# A nanobody against a helical face of a Chloroflexota protein

The surface this nanobody covers is mostly helix, with aromatic and aliphatic side chains set among charged ones. It belongs to a bAvd-like domain-containing protein from Chloroflexota. Every structure and binding outcome here comes from computation, not measurement.

The target sequence is: MRASSEYIIFPKTHDLVLWLMQTTQHFPRSQRFVMAKRVQDAALDFHDTLIAARKAPAAERERALLRADVALETLRLHLRLCQELHLLTGPQYSHVSALVVEVGKLLGAWRQGKGRRPEVQDHQVTAT

The starting nanobody is: EVQLVESGGGLVQAGGSLRLSCVASGITIKGKFMAWYRQPPGNERDWVATINLLSTLYADSVKGRFTVSRDNAKNTLYLQMNSLEPEDTATYYCWDNLSNIWGQGTLVTVSS

This is the structural model for those sequences.
Amino acid sequence: MRASSEYIIFPKTHDLVLWLMQTTQHFPRSQRFVMAKRVQDAALDFHDTLIAARKAPAAERERALLRADVALETLRLHLRLCQELHLLTGPQYSHVSALVVEVGKLLGAWRQGKGRRPEVQDHQVTAT
Amino acid sequence: EVQLVESGGGLVQAGGSLRLSCVASGITIKGKFMAWYRQPPGNERDWVATINLLSTLYADSVKGRFTVSRDNAKNTLYLQMNSLEPEDTATYYCWDNLSNIWGQGTLVTVSS
């Protein structure tokens, strides 16, 4: 029996982060400390927001998921800049775009309560 | 030298099935980000399917009909194509992300 953390979004986000870490190593030296770092940080930040959303108490979960959505859009924009600056080839941009689209669909479903969720902890503290 | 060699294309009736193979040499495909693309006659190369480390992804037009997989022992990437439609007619290419290497392609023709 599978455990409570069967979010489909996490394996796909792991693949997205790893792909970016590997692919940005081939950016020109002039861009490794600018665009490569920006994209790497944006991907890691997005992954962090998903972890935060999974751990968030119920009262905070909608806000946590909104932060994840904003972080994903930030990553999407940085990837578009990489493509426009010719730091990614056409096929590379298509590959990462497909991952981002899929992750975005899963995040949208999670925000609407349609996706599989991690095991829920009781996050509400009631004064009695 | 990295090479990718596609095979398994051919003529098939609509509703039929084909399995494409992409044999790699000069790289080990285990743990690699790889994809299938296709180029319909007179059109640009379109993304079809991606195999990652923990996941697979599909273009909406092929979702539920195509399956990408790999056999690490044979160093071979596969595309299983079911319920083929005339719109699937194209030259199919496999691609490796890190090396940015393409195969020569294998032609699939789906007749009505």
């Amino acid at each position: 029996m599978r455990a409570s953390s069967e979010y489909i979004i996490f394996p796909k986000t792991h693949d997205l982060v790893l792909w970016l870490m590997q692919t940005t190593q081939h950016f020109p030296r002039s861009q490794r400390f600018v665009m490569a770092k920006r994209v790497q940080d944006a991907a890691l930040d997005f992954h962090d927001t998903l972890i935060a959303a999974r751990k968030a108490p119920a009262a905070e979960r909608e806000r946590a998921l909104l932060r994840a959505d904003v972080a994903l859009e930030t990553l999407r924009l940085h990837l578009r800049l990489c493509q426009e600056l010719h730091l990614l080839t056409g096929p590379q941009y298509s590959h990462v775009s497909a991952l981002v689209v899929e992750v975005g669909k899963l995040l949208g479903a999670w925000r609407q309560g349609k996706g599989r969720r991690p095991e829920v902890q009781d996050h509400q503290v009631t004064a009695t | 030298e990295v090479q990718l060699v596609e095979s398994g294309g051919g003529l098939v009736q609509a509703g039929g099935s084909l399995r494409l193979s992409c044999v790699a040499s000069g790289i080990t495909i285990k743990g690699k980000f790889m994809a299938w693309y296709r180029q319909p006659p007179g059109n640009e190369r379109d993304w079809v399917a991606t195999i990652n480390l923990l996941s697979t992804l599909y273009a909406d037009s092929v979702k539920g009909r195509f399956t990408v997989s790999r056999d690490n022992a044979k160093n071979t990437l596969y595309l299983q194509m079911n319920s083929l439609e005339p719109e699937d007619t194209a030259t199919y290419y496999c691609w490796d992300n890190l090396s940015n290497i393409w195969g020569q392609g294998t032609l699939v023709t789906v007749s009505s």

Numbering runs sequentially along each chain, without an antibody scheme. Each mutant is built from, and compared with, the best design so far, called the working design.

## The loops facing target Asp15 and Trp19

In CDR2, the binder's Leu53 makes a backbone hydrogen bond to target Asp15. Is the L53P mutant predicted to bind more strongly than the starting design? Yes, and it becomes the working design. Pro53 only grazes target Asp15 and Leu18, and binder Thr50 and Trp95 lose contact with target His95. The contacts don't explain the gain, though proline may stiffen the loop in a useful shape.

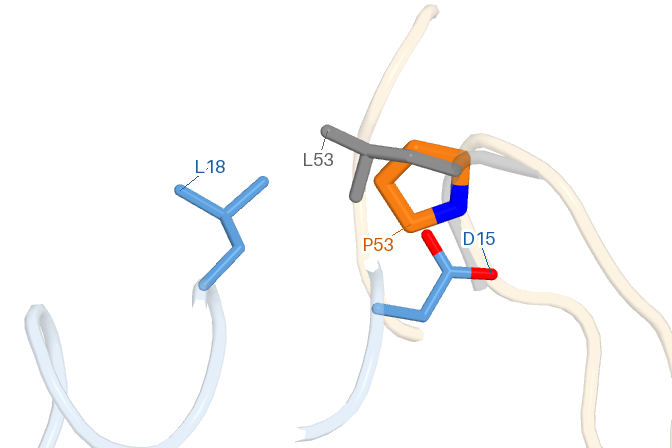
L53P beside target Asp15 and Leu18, with the old side chain gray, the new one orange and target residues blue. In every panel, a dashed line is a polar contact in that particular model; the description keeps to bonds found in a majority of the models.

In CDR3, binder Asn97 rests against target Trp19 and hydrogen bonds to it, while Leu98 has no lasting contact. Is N97G+L98E bad news for predicted binding? Yes, it is. Gly97 merely brushes target Trp19 and Gln92, and Glu98 skims target His26. The lost hydrogen bond may matter, but the two changes can't be separated.

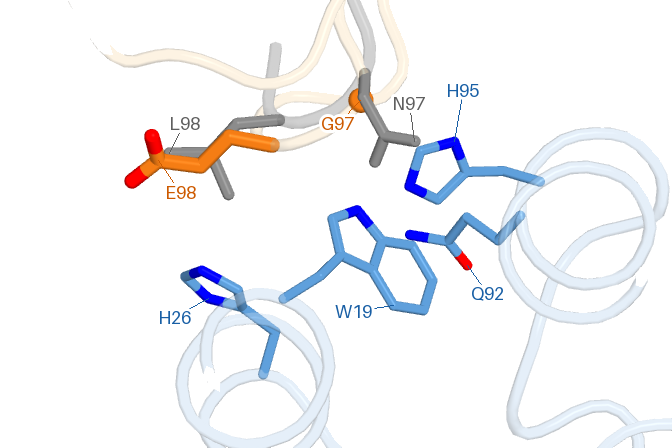
N97G+L98E near target Trp19, His26, Gln92 and His95.

Binder Phe33, in CDR1, lies against target Asp15, Leu18, Trp19 and His95. What does F33E+N97D, which also replaces the Asn97 bonded to Trp19, do to predicted affinity? It lowers it sharply. The mutant can't be placed reliably on the target. Bringing two carboxylates to a partly hydrophobic patch beside Asp15 is plausibly costly.

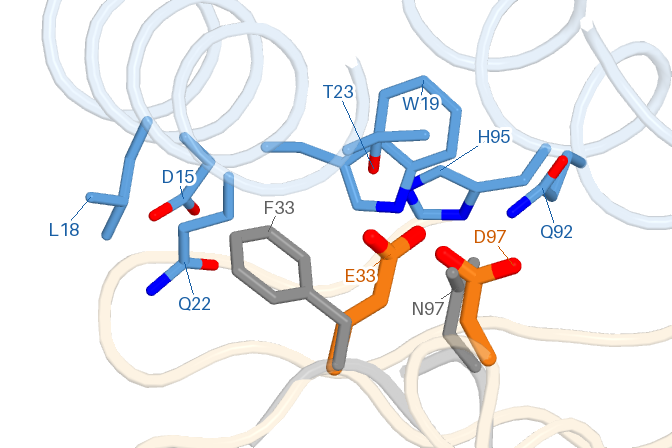
F33E+N97D laid onto the working design's pose, near target Asp15, Leu18 and Trp19.

## From the Leu99 patch to Trp19

Binder Leu57 sits against target Leu99 and Glu102, and its neighbor Tyr58 makes no steady contact. True or false: L57W+Y58N is predicted to bind less tightly than the working design. True, by a wide margin. Trp57 keeps both contacts and adds target Ala98, while Asn58 stays clear of the target. The indole may be too bulky, or Tyr58 may support the nanobody's own structure.

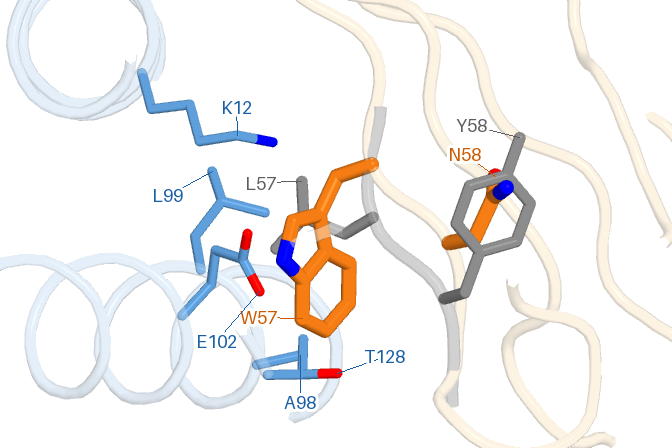
L57W+Y58N with target Ala98, Leu99 and Glu102.

F33Y+L57I adds a hydroxyl to the ring facing target Asp15 and Trp19, and reshapes the side chain on target Leu99. Briefly, its effect on modelled binding? It impairs it. Tyr33 hydrogen bonds to the target backbone at Asp15 and Trp19 but loses Leu18 and His95, while Ile57 adds target Ala98. The new polar bonds may not repay the lost packing, though either change could be responsible.

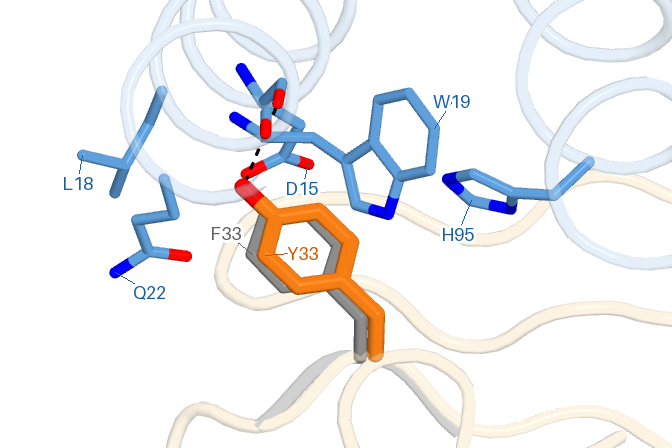
F33Y among target Asp15, Leu18, Trp19 and His95.

Binder Thr56 hydrogen bonds through its backbone to target Lys12, and Asn97 holds target Trp19. How does T56E+N97D rate for predicted binding? Most likely very harmful. No dependable pose emerges. This mutant shares Asp97 with F33E+N97D, which casts suspicion on a charge beside Trp19 without proving the case.

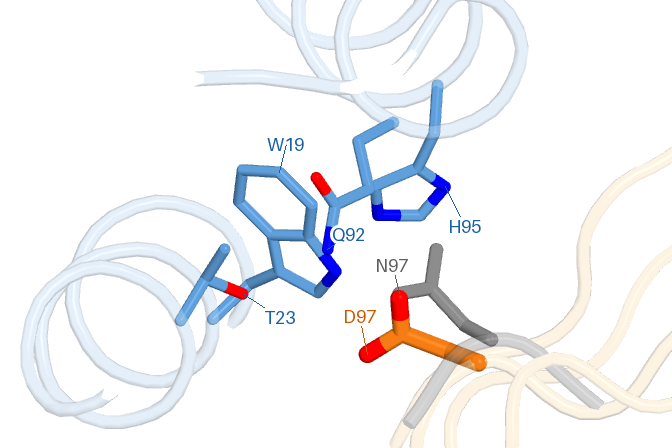
N97D laid onto the working design's pose, near target Trp19, Thr23, Gln92 and His95.

F33L alone swaps the ring against target Leu18 and Trp19 for an aliphatic side chain. Is this mutant predicted to be a stronger binder than the working design? No, it is far weaker, and its position on the target is uncertain. Hydrophobicity alone seems insufficient here, and the patch probably needs a broad, flat ring.

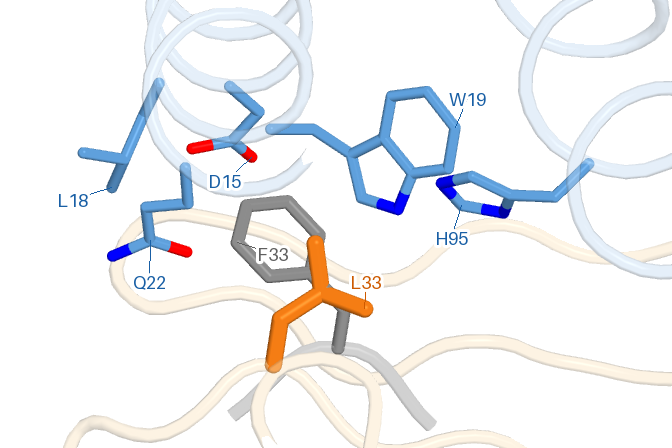
F33L facing target Asp15, Leu18, Trp19 and His95.

N97V replaces the amide bonded to target Trp19 with a nonpolar branch. Does that spell trouble for predicted binding? Yes, serious trouble. Val97 touches target Trp19 and His95, and binder Thr50, Trp95 and Leu98 all gain contacts, but the hydrogen bond is gone. This single change suggests that extra packing can't stand in for the amide.

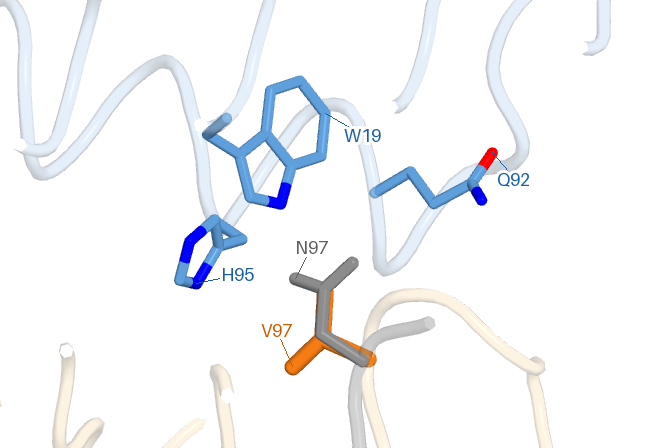
N97V beside target Trp19, Gln92 and His95.

## Around target Lys12, Asp15 and His95

Binder Leu54 nestles against target Pro11, His14 and Asp15, and Ser55 touches target Lys12. Both hydrogen bond to Asp15 through their backbones, and the serine hydroxyl bonds to it too. What does L54K+S55Y do to expected affinity? It drops steeply. No convincing complex forms in the model. Larger side chains may disrupt this close-fitting turn around Asp15.

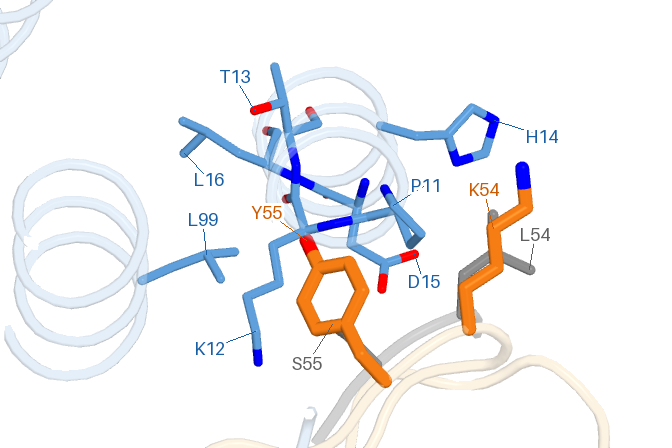
L54K+S55Y laid onto the working design's pose, near target Pro11, Lys12, His14 and Asp15.

T56S+N97F alters the binder residues that hydrogen bond to target Lys12 and Trp19. True or false: the model has it binding less tightly than the working design. True. Ser56 keeps the backbone bond, while Phe97 leaves Trp19 and leans on target His95. That fits a need for the amide at 97, although the serine's share is unknown.

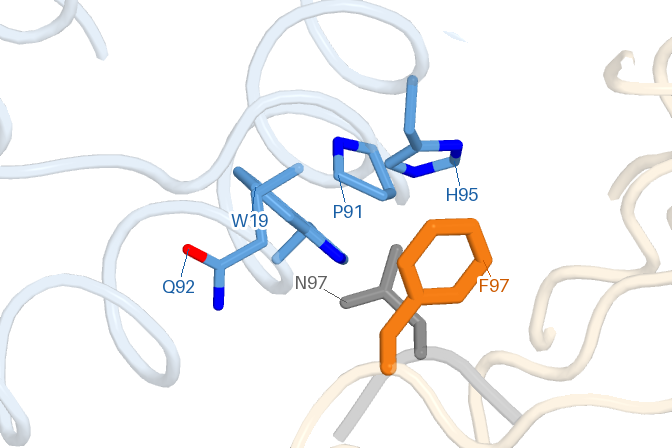
N97F with target Trp19, Pro91, Gln92 and His95.

Binder Pro53 lightly touches target Asp15 and Leu18, and Asn97 bonds to target Trp19. In short, P53N+N97V and predicted binding? It is badly impaired, and no trustworthy pose is found. N97V is already very costly alone, so this says little about position 53.

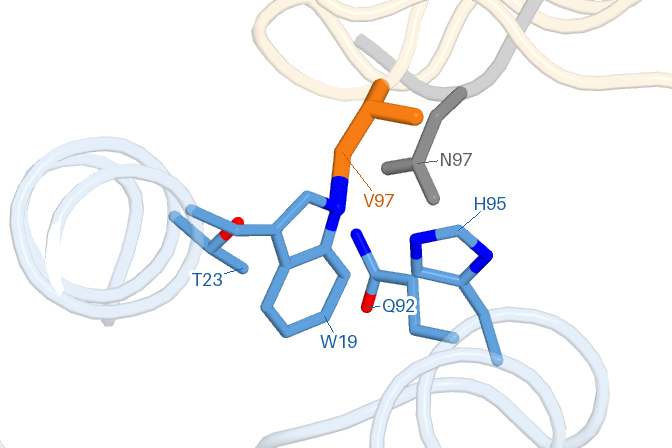
N97V near target Trp19, Thr23, Gln92 and His95.

Binder Asn52 lies against target Asp15, the residue that Ser55 hydrogen bonds to. How should we rate N52D+S55K for modelled binding? Very harmful, most likely. The nanobody no longer settles into a clear position. Asp52 could repel Asp15, and Lys55 gives up the hydroxyl while bringing a positive charge near target Lys12.

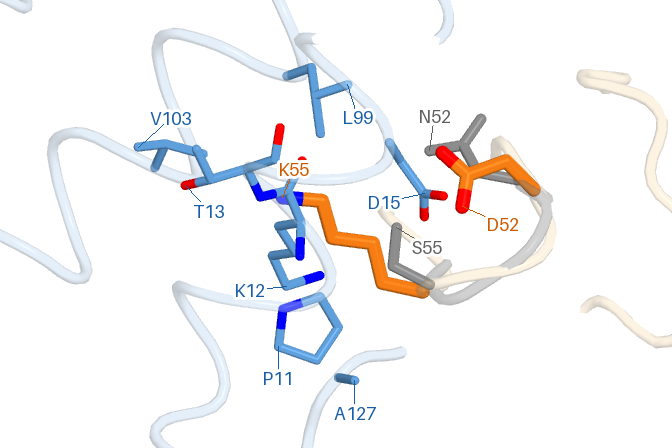
N52D+S55K laid onto the working design's pose, near target Pro11, Lys12 and Asp15.

T56R puts a long, charged side chain on the binder residue whose backbone bonds to target Lys12. Is it a stronger binder in the prediction? No, it is about equivalent, so the working design keeps Thr56. Arg56 retains the same bond, probably because a backbone contact asks little of the side chain.

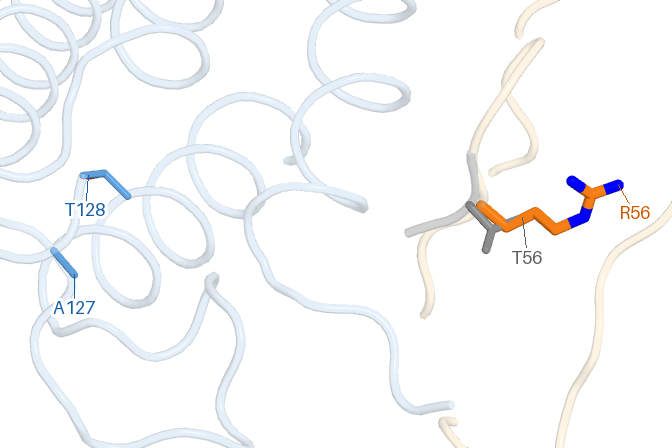
T56R near target Ala127 and Thr128.

## The helix from target Pro91 to Glu102

L57V+N97V shortens the binder side chain on target Leu99 and Glu102 and removes the amide at target Trp19. Is that bad news for expected binding? Yes, very bad. The pose shifts, leaving Val57 in faint contact with target Ala98 and Leu99, and Val97 against Trp19 with no hydrogen bond. N97V could account for the loss by itself.

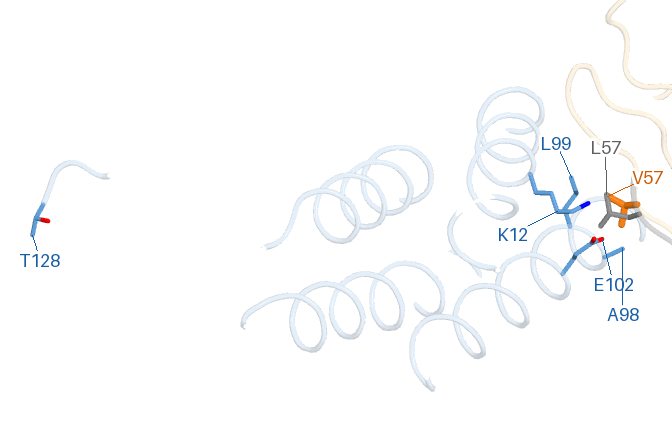
L57V with target Ala98, Leu99 and Glu102.

The binder's Trp95, in CDR3, rests on target Pro91. What does W95N do to predicted affinity? It lowers it greatly. Asn95 makes no lasting target contact, and binder Asn97 loses its hydrogen bond to target Trp19. The large ring probably both covers Pro91 and helps position CDR3.

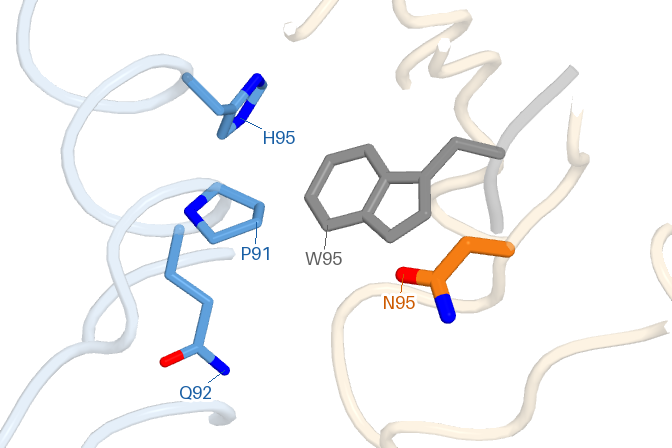
W95N near target Pro91, Gln92 and His95.

N52G+L57V trims the binder residue against target Asp15 and the one against target Leu99 and Glu102. True or false: it is predicted to bind less tightly than the working design. False, it binds more tightly in the model, and both changes are kept. Gly52 only skims Asp15, and Val57 holds Leu99 and Glu102. Binder Tyr37 gains packing and a hydrogen bond at target Pro91, and Thr50 regains target His95. Smaller side chains may let the surfaces settle together, but neither change can be credited alone.

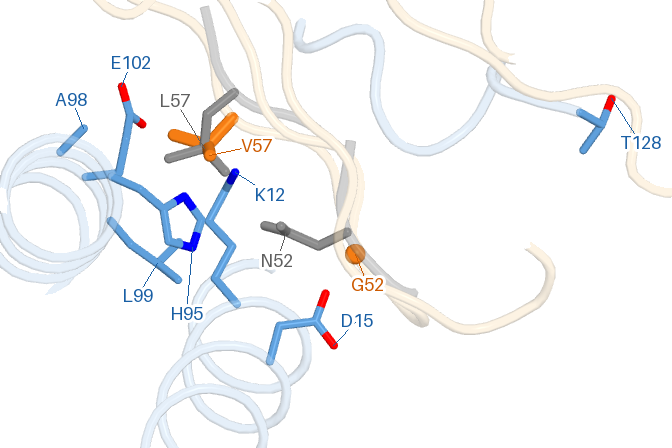
N52G+L57V with target Asp15, His95, Leu99 and Glu102.

## What the target wants

The best design overall carries N52G+L53P+L57V. It is predicted to bind far better than the starting nanobody, with moderate confidence in the modelled interface.

Its sequence is: EVQLVESGGGLVQAGGSLRLSCVASGITIKGKFMAWYRQPPGNERDWVATIGPLSTVYADSVKGRFTVSRDNAKNTLYLQMNSLEPEDTATYYCWDNLSNIWGQGTLVTVSS

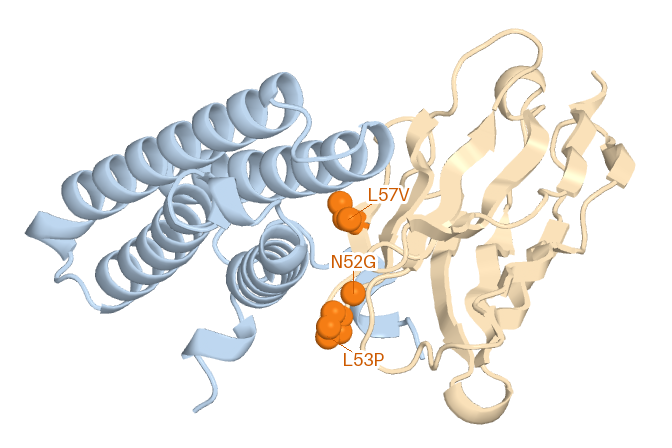
The final complex, with the target pale blue, the binder pale orange and the side chains that differ from the start as orange spheres.

The clearest preferences in the predictions are for binder Phe33 against target Leu18 and Trp19, Trp95 over target Pro91, and Asn97, whose amide bonds to target Trp19 and Thr23 in the final model. Single substitutions at each are very costly.

In CDR2, the predictions favor proline at 53, and Gly52 together with a compact hydrophobic Val57 on target Leu99. Leu54 and Ser55 hold target Asp15 and appear worth keeping, though they are only tested in paired changes. Position 56 works through its backbone and tolerates arginine. The binder's framework contributes as well: Tyr37 and Trp102 meet target Pro91, Trp47 meets target Ala98, and Asp60 and Lys63 form salt bridges with target Lys105 and Glu102, respectively.

The predictions argue against losing the rings at 33 and 95 or the amide at 97. More tentatively, they disfavor acidic side chains near target Asp15 and Trp19, and extra bulk at binder positions 55 and 57. Additional contacts alone are no guarantee of better predicted binding.